The target was 7,8-dihydroneopterin aldolase from Actinomycetota.

Target sequence: MSGVADRIALTGLRARGFHGVFPEERRDGQDFVTDVVVHLDVAPAAATDDLSLTVNYAEVAGAVLEVVTGEPVDLIETVAERIARSVLDSQPVAAAVDVTVHKPGAPIEADFADVAVTVSRSRP

Starting binder, an 88-residue miniprotein: SGLSEEEIEAIIAELPEREAIAMRFLFGGMDKARKRIEQFRAGEVTAPQSESRLQYFEFLAAMMPPEYREEFERILEELRELLEEARR

Modelled complex:
């Protein structure tokens, strides 16, 4: 509950990673697709046309790439959590962040198109 | 050969908070690229993992200010050459 109404979204960031519990995931890798929604008040940046008062999209993309292409972990919950922490640490204007990590190619003999997790985190 | 950890911290210490956060990301990425080379040579990571990791490093190198970019690109070229040799 951030108390802010505005948001900025990066949607559909695709990167290859080796996260997962199955041996083929660790061996072969797969694409992960990440969506990041940053909650903030955009009015100060909009009133002054000042980039320093809003989210740096490149830094957010870098945080996603760092985690997704980094040291393999078992759970996409962990991936999403680490991305959320990195965004909050690097984007002082962010009141909160939602991170969704998709595994569209998950090796599950399942009748669903996608596995995804959303983590929501805010400043204390 | 490149900037020492102490020199990097001194550069960052002189920057406003927003720029300091950005430069910490970029210098941290360059250090991770050097460590990836060491990890690959030590057999701790695979070539496919390192090829995937290049997506991150190349993204960061493109954002690096010009005065530091050549060093980052040299590190990435070394990594690319190692991965090319491993394919042979």
């Amino acid at each position: 509950m951030s108390g802010v109404a505005d948001r900025i979204a990066l949607t559909g960031l695709r990167a290859r990673g080796f996260h997962g519990v199955f041996p083929e995931e660790r061996r072969d890798g797969q694409d992960f697709v990440t969506d990041v929604v940053v909650h903030l008040d955009v009015a100060p940046a909009a009133a002054t046309d000042d980039l320093s008062l809003t989210v740096n999209y490149a830094e957010v993309a870098g945080a996603v790439l760092e985690v997704v292409t980094g040291e393999p972990v078992d759970l996409i919950e962990t991936v999403a959590e680490r991305i959320a922490r990195s965004v909050l640490d690097s984007q002082p204007v962010a009141a909160a962040v939602d991170v969704t990590v998709h595994k569209p190619g998950a090796p599950i003999e399942a009748d669903f198109a996608d596995v995804a997790v959303t983590v929501s985190r805010s400043r204390p | 050969s490149g900037l020492s950890e102490e020199e990097i911290e001194a550069i960052i210490a002189e920057l406003p908070e927003r720029e300091a956060i950005a430069m910490r990301f970029l210098f941290g990425g360059m250090d991770k690229a050097r460590k990836r080379i060491e990890q690959f040579r030590a057999g701790e990571v695979t070539a496919p993992q390192s090829e995937s990791r290049l997506q991150y490093f190349e993204f960061l190198a493109a954002m690096m200010p010009p005065e530091y970019r050549e060093e980052f690109e040299r590190i990435l070229e070394e990594l690319r050459e190692l991965l090319e040799e491993a394919r042979r």

Every structure and binding effect described here was computed, and none was measured.

With E17→L and K32→N, both in the binder's second helix, predicted binding came out about equal to that of the starting design. Position 17 had no lasting contact with the target as either glutamate or leucine. K32 had formed a salt bridge with the target's E66, which the shorter, uncharged asparagine did not retain. The bridge may have been worth little, as is common for charge pairs that compete with water. Neither replacement was kept.

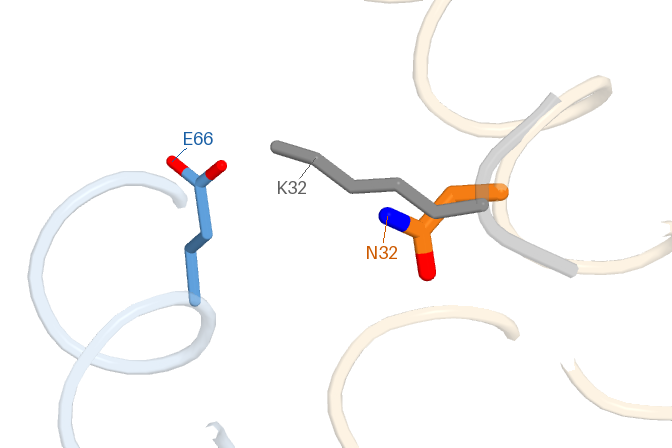
K32→N is shown with the target's E66, with the old side chain in gray, the new one in orange and the target in blue. The close-ups each come from a single predicted structure, whose polar contacts are dashed; the text follows the consensus of the predictions, so the two can differ.

The next candidate, Y56→F in the third helix, appeared to help binding in the prediction. Both rings rested against the target's helical residues L65 and E66, and the only chemical difference was the loss of a hydroxyl. A hydroxyl is costly to bury without a partner, so phenylalanine plausibly suited this patch better. Elsewhere, the binder's R18 gained a hydrogen bond to the backbone of the target's S52, while its R53 lost touch with the target's G70. This candidate became the working design.

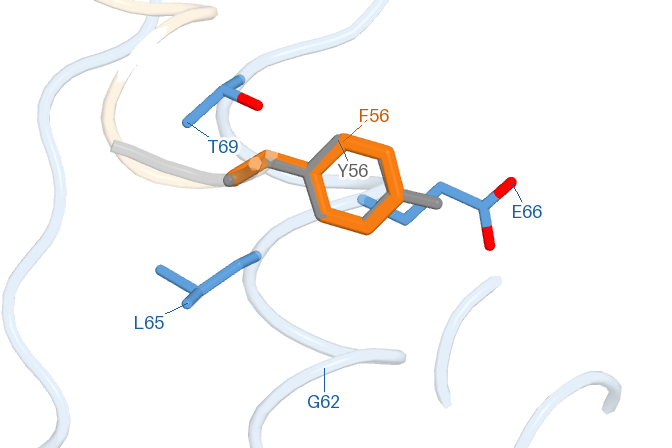
Y56→F is shown with the target's G62, L65, E66 and T69.

What R53→Q produced was weaker predicted binding than in the working design. From the third helix, arginine had lain against the target's T69 and made hydrogen bonds to it and to the backbone of the target's E66. Glutamine still touched T69 but made neither bond, and the binder's R18 also lost its bond to the target's S52. The smaller side chain probably gave up polar contacts without offering extra surface in return. R53 stayed.

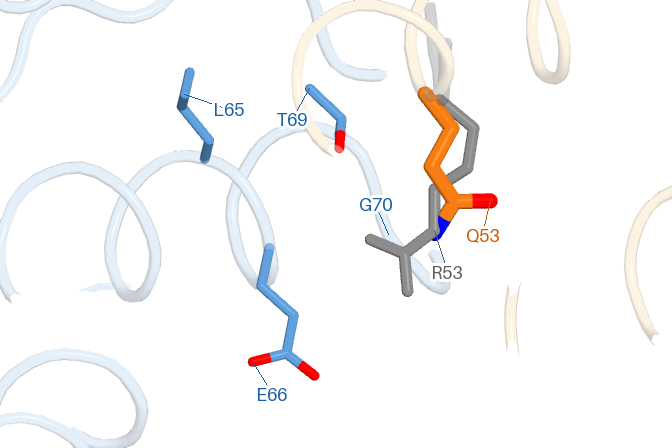
R53→Q is shown with the target's L65, E66, T69 and G70.

With Q55→S and M63→W, both in the third helix, the binder was expected to bind far less tightly. Q55 had lain against A15 in a strand of the target, and M63 against the target's helical A58. The candidate could not be placed reliably on the target, so its new contacts were unknown. Serine may have been too short, or tryptophan too bulky, but the two effects could not be separated. Both replacements were dropped.

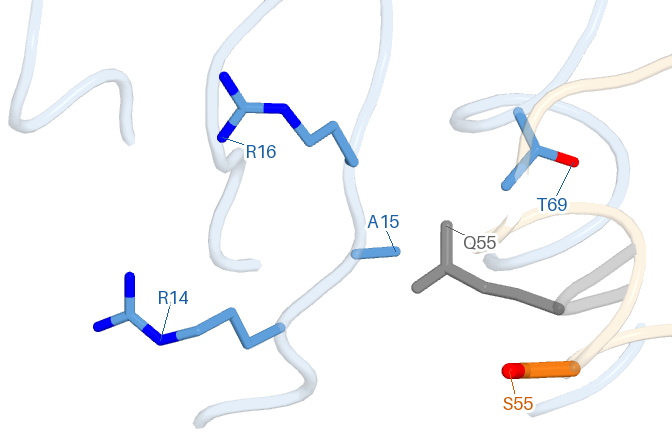
Q55→S, laid onto the earlier design's pose, is shown with the target's R14, A15, R16 and T69.

Carrying S52→E and F59→E in the third helix, the binder was severely impaired in predicted binding relative to the working design. Its S52 had sat against the target's R16 and hydrogen-bonded to that residue's backbone. Its F59 had covered the target's A58, A61, G62 and L65. Again no dependable arrangement of the complex emerged. A carboxylate on that nonpolar patch would shed water without compensation, a likely penalty, although crowding at position 52 could also have contributed. The pair was discarded.

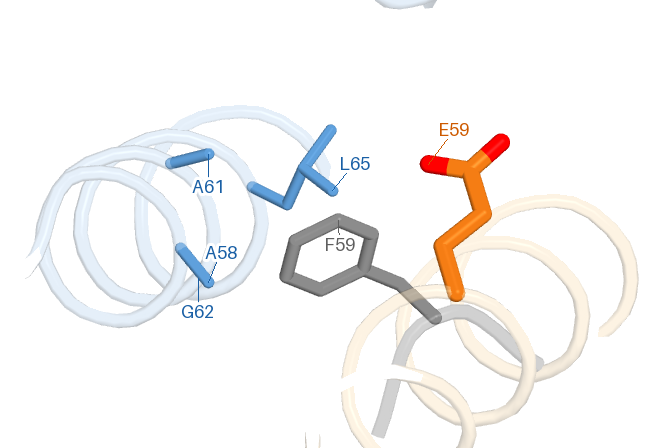
F59→E, laid onto the earlier design's pose, is shown with the target's A58, A61, G62 and L65.

With R18→M and F59→W, computed binding came out weaker than for the working design. R18, in the second helix, had hydrogen-bonded to the backbone of the target's loop residues S52 and T54. Methionine could not do this and settled against the target's P92. Tryptophan kept contact with the target's A58, A61 and L65 but not G62, perhaps because the larger ring fitted the helix surface awkwardly. Either replacement could have been responsible, and neither was retained.

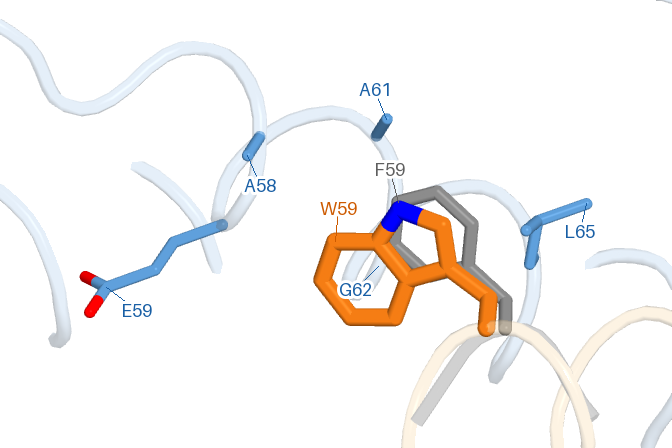
F59→W is shown with the target's A58, E59, A61, G62 and L65.

E6→A, in the first helix, looked neutral for predicted binding. Neither side chain engaged the target. The bond from the binder's R18 to the target's S52 disappeared without evident cost, which suggested that this bond alone mattered little. The working design was unchanged.

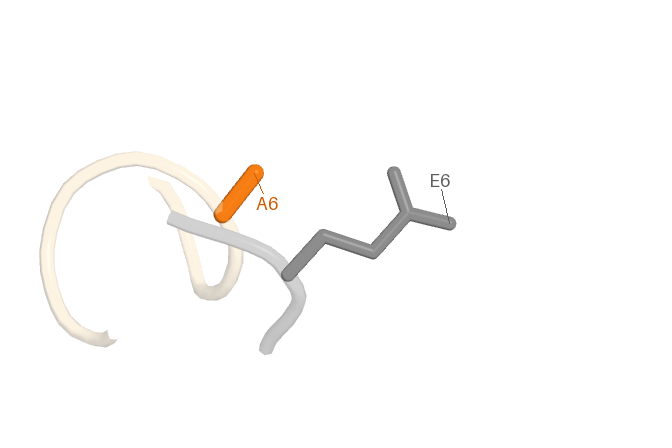
E6→A is shown with no target residue near enough to be drawn.

What A22→S and Q39→R produced, both in the second helix, was tighter modelled binding. A22 had only grazed the target's E59, whereas serine added a hydroxyl that hydrogen-bonded to it. Q39 had found no regular partner, whereas arginine formed a salt bridge with E71 in a target loop. Each replacement thus met an acidic side chain with a complementary group, though this candidate could not apportion the credit. Both entered the working design.

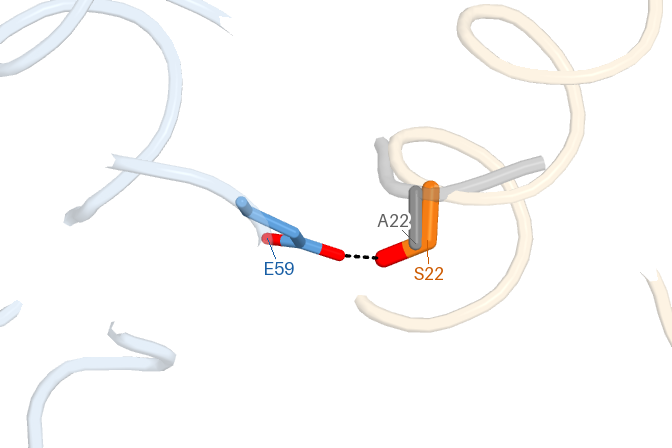
A22→S is shown with the target's E59.

With R53→Y and M63→F, the binder was expected to bind about as tightly as the working design. Tyrosine lost arginine's hydrogen bonds but spread over the target's T69 and G70, while phenylalanine touched the target's A58 as methionine had. The binder's I21 gained contact with the target's S90 and P92, and its R36 paired with the target's E71. Its Q55, however, lost contact with the target's A15 and a backbone hydrogen bond to R14.

Gains and losses may have cancelled. Taken with the glutamine result, this suggested that a broad ring could stand in for arginine's bonds, although the accompanying M63→F left that uncertain. Neither replacement was adopted.

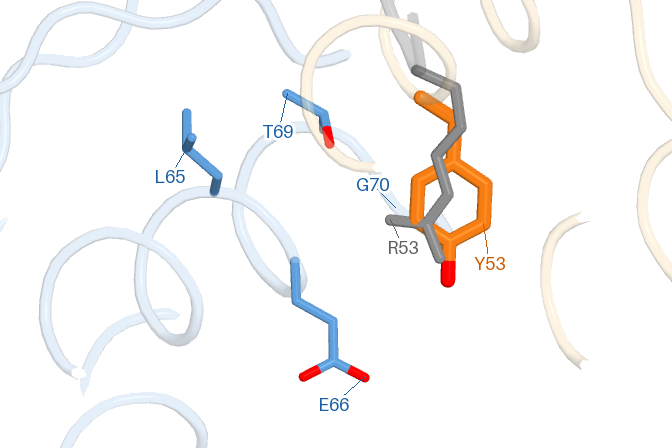
R53→Y is shown with the target's L65, E66, T69 and G70.

Carrying I37→V in the second helix, the binder was essentially unchanged in predicted binding. The replacement removed a methylene from a side chain that made no sustained contact with the target. The binder's R53 regained contact with the target's G70, to no apparent benefit, and I37 remained.

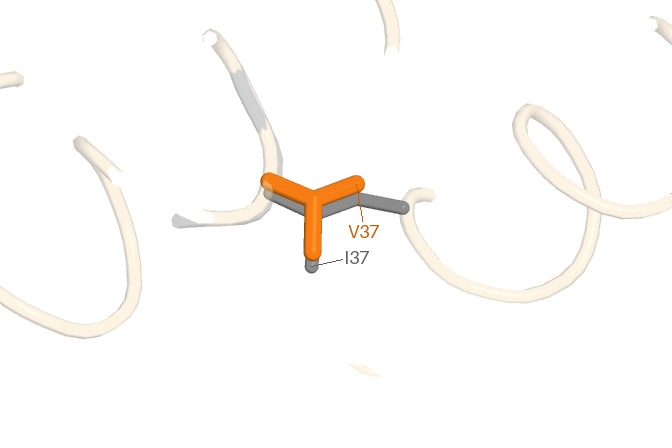
I37→V is shown with no target residue within drawing range.

With Q49→L, predicted binding came out much weaker than for the working design. Q49, early in the third helix, had rested on F18 in a target loop. Leucine might seem a natural partner for an aromatic ring, yet it made no stable contact. The binder's P48 also left F18, its S50 moved against that ring, and its Q55 came away from the target's R14 and A15.

These changes suggested that this end of the helix had shifted. They did not fully explain so large a loss, since Q55 had given up the same contacts in the R53→Y, M63→F candidate with no net penalty. Q49 was retained.

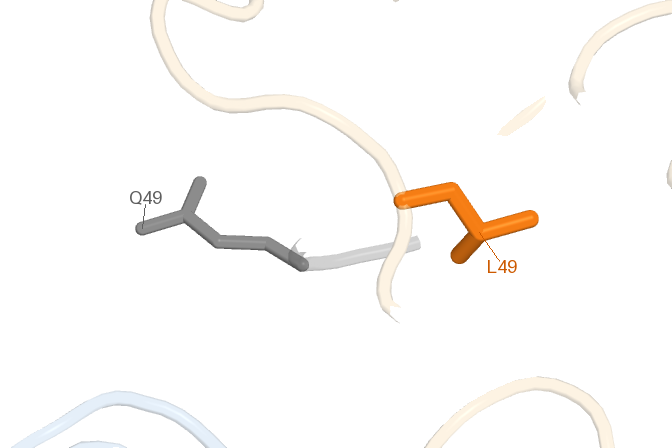
Q49→L is shown with the old binder laid onto the new pose and no target residue close enough to be drawn.

R18→Q seemed to make little difference to computed binding. Arginine's hydrogen bonds to the backbone of the target's S52 and T54 gave way to a bond from glutamine to the backbone of the target's S90, along with contact with P92. This region apparently offered a polar side chain alternative partners of similar value. The working design kept R18.

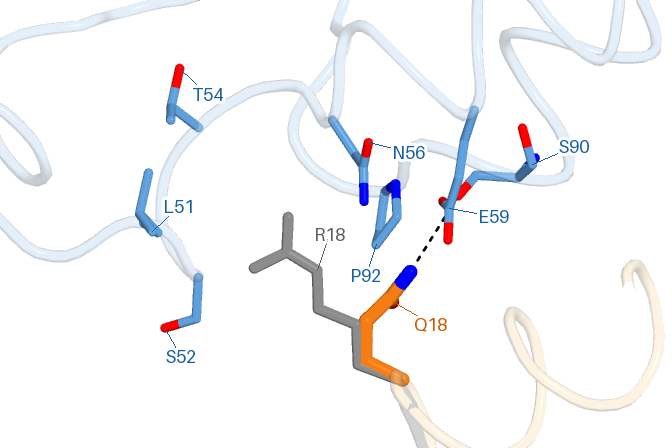
R18→Q is shown with the target's L51, S52, T54, N56, E59, S90 and P92.

What R18→Q produced together with S22→Y was weaker predicted binding. Glutamine now only brushed the target's P92, and tyrosine leaned on the target's E59 without the hydrogen bond that serine had made. Since R18→Q alone had been neutral, the loss pointed to S22→Y, at least in this combination. The ring probably carried its hydroxyl too far out for the bond and may also have disturbed the seating of Q18. The candidate was set aside.

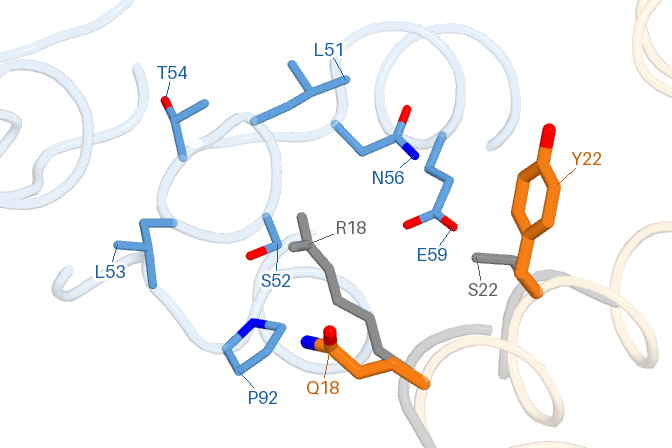
R18→Q and S22→Y are shown with nearby target residues, including S52, T54, E59 and P92.

With F59→V, the binder was expected to bind more tightly than the working design. Valine touched only the target's L65, giving up phenylalanine's contacts with A58, A61 and G62. In exchange, the binder's F56 reached the target's G62, its I21 met S90, and its R18 met P92. A compact nonpolar side chain may have let both helices settle closer to the target. That reading was consistent with the poorer predictions for the candidates containing bulky tryptophan or charged glutamate here. V59 joined the working design.

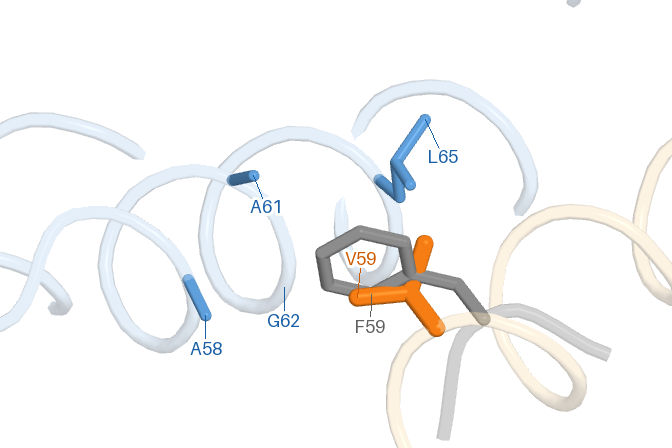
F59→V is shown with the target's A58, A61, G62 and L65.

Carrying R39→N, the binder was about level with the working design in predicted binding. Asparagine lost the salt bridge to the target's E71 and found no other partner. The bridge therefore appeared dispensable, and by inference A22→S was the likelier source of the earlier joint gain, although it was never tried alone. R39 stayed in place.

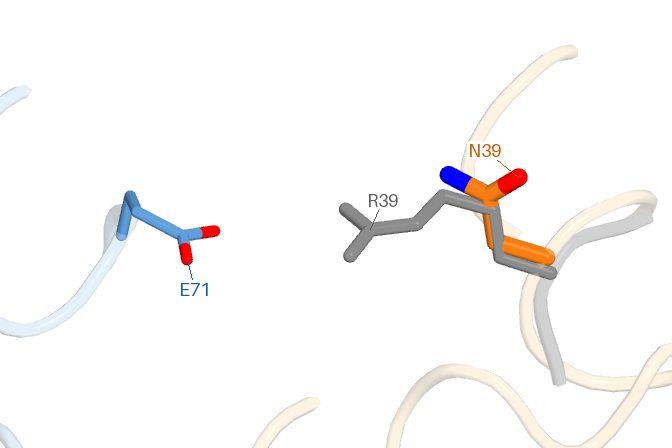
R39→N is shown with the target's E71.

With P48→I, modelled binding came out about equal to that of the working design. Proline, near the start of the third helix, had touched the target's F18. Isoleucine kept that contact and extended to the target's R16, but the added surface brought no clear advantage. The replacement was not kept.

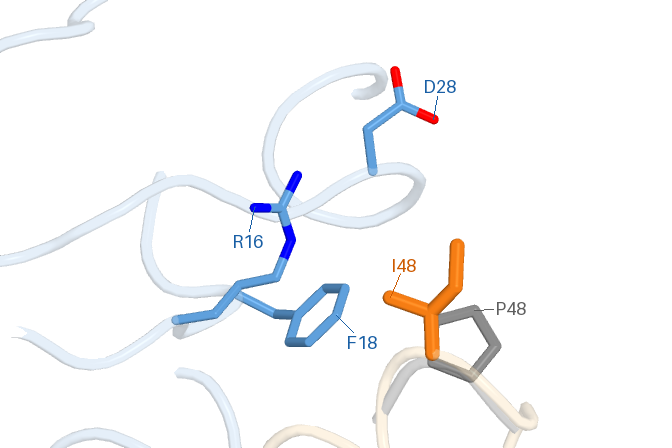
P48→I is shown with the target's R16, F18 and D28.

The best design overall carried A22→S, Q39→R, Y56→F and F59→V. It was predicted to bind far better than the starting design, with a confidently modelled interface.

Final sequence: SGLSEEEIEAIIAELPEREAISMRFLFGGMDKARKRIERFRAGEVTAPQSESRLQFFEVLAAMMPPEYREEFERILEELRELLEEARR

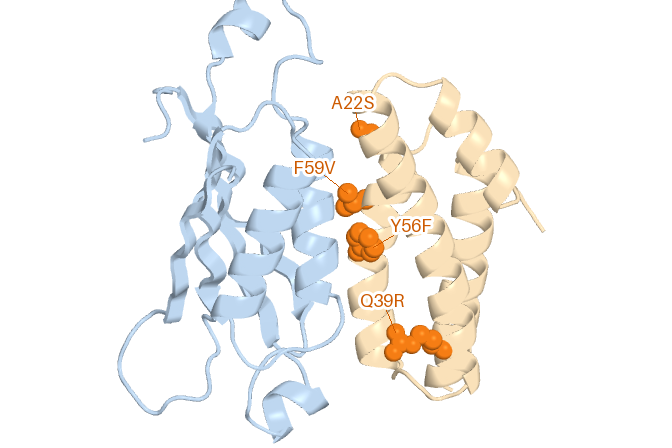
The whole final complex is shown with the target in pale blue, the binder in pale orange and the side chains that differ from the start as orange spheres.

The predictions favored a nonpolar center of modest bulk against the target helix bearing G62 and L65. On the binder, that meant phenylalanine over tyrosine at 56 and valine over phenylalanine at 59, with F25 and M63 touching the same helix. Around this center they favored a small hydrogen-bond donor at 22 for the target's E59, and arginine over glutamine at 53 for the target's E66 backbone and T69. They also supported keeping Q49 against the target's F18, and the binder's S52 and Q55 along the target's R14–R16 strand, though those two were replaced only in pairs.

Binder position 18 accepted arginine or glutamine, and position 48 proline or isoleucine. The salt bridges from positions 32 and 39 appeared optional. The predictions argued against leucine at 49, glutamine at 53 and tyrosine at 22. With less certainty, because the evidence came from paired replacements, they also disfavored glutamate at 52 or 59, serine at 55, methionine at 18, and tryptophan at 59 or 63.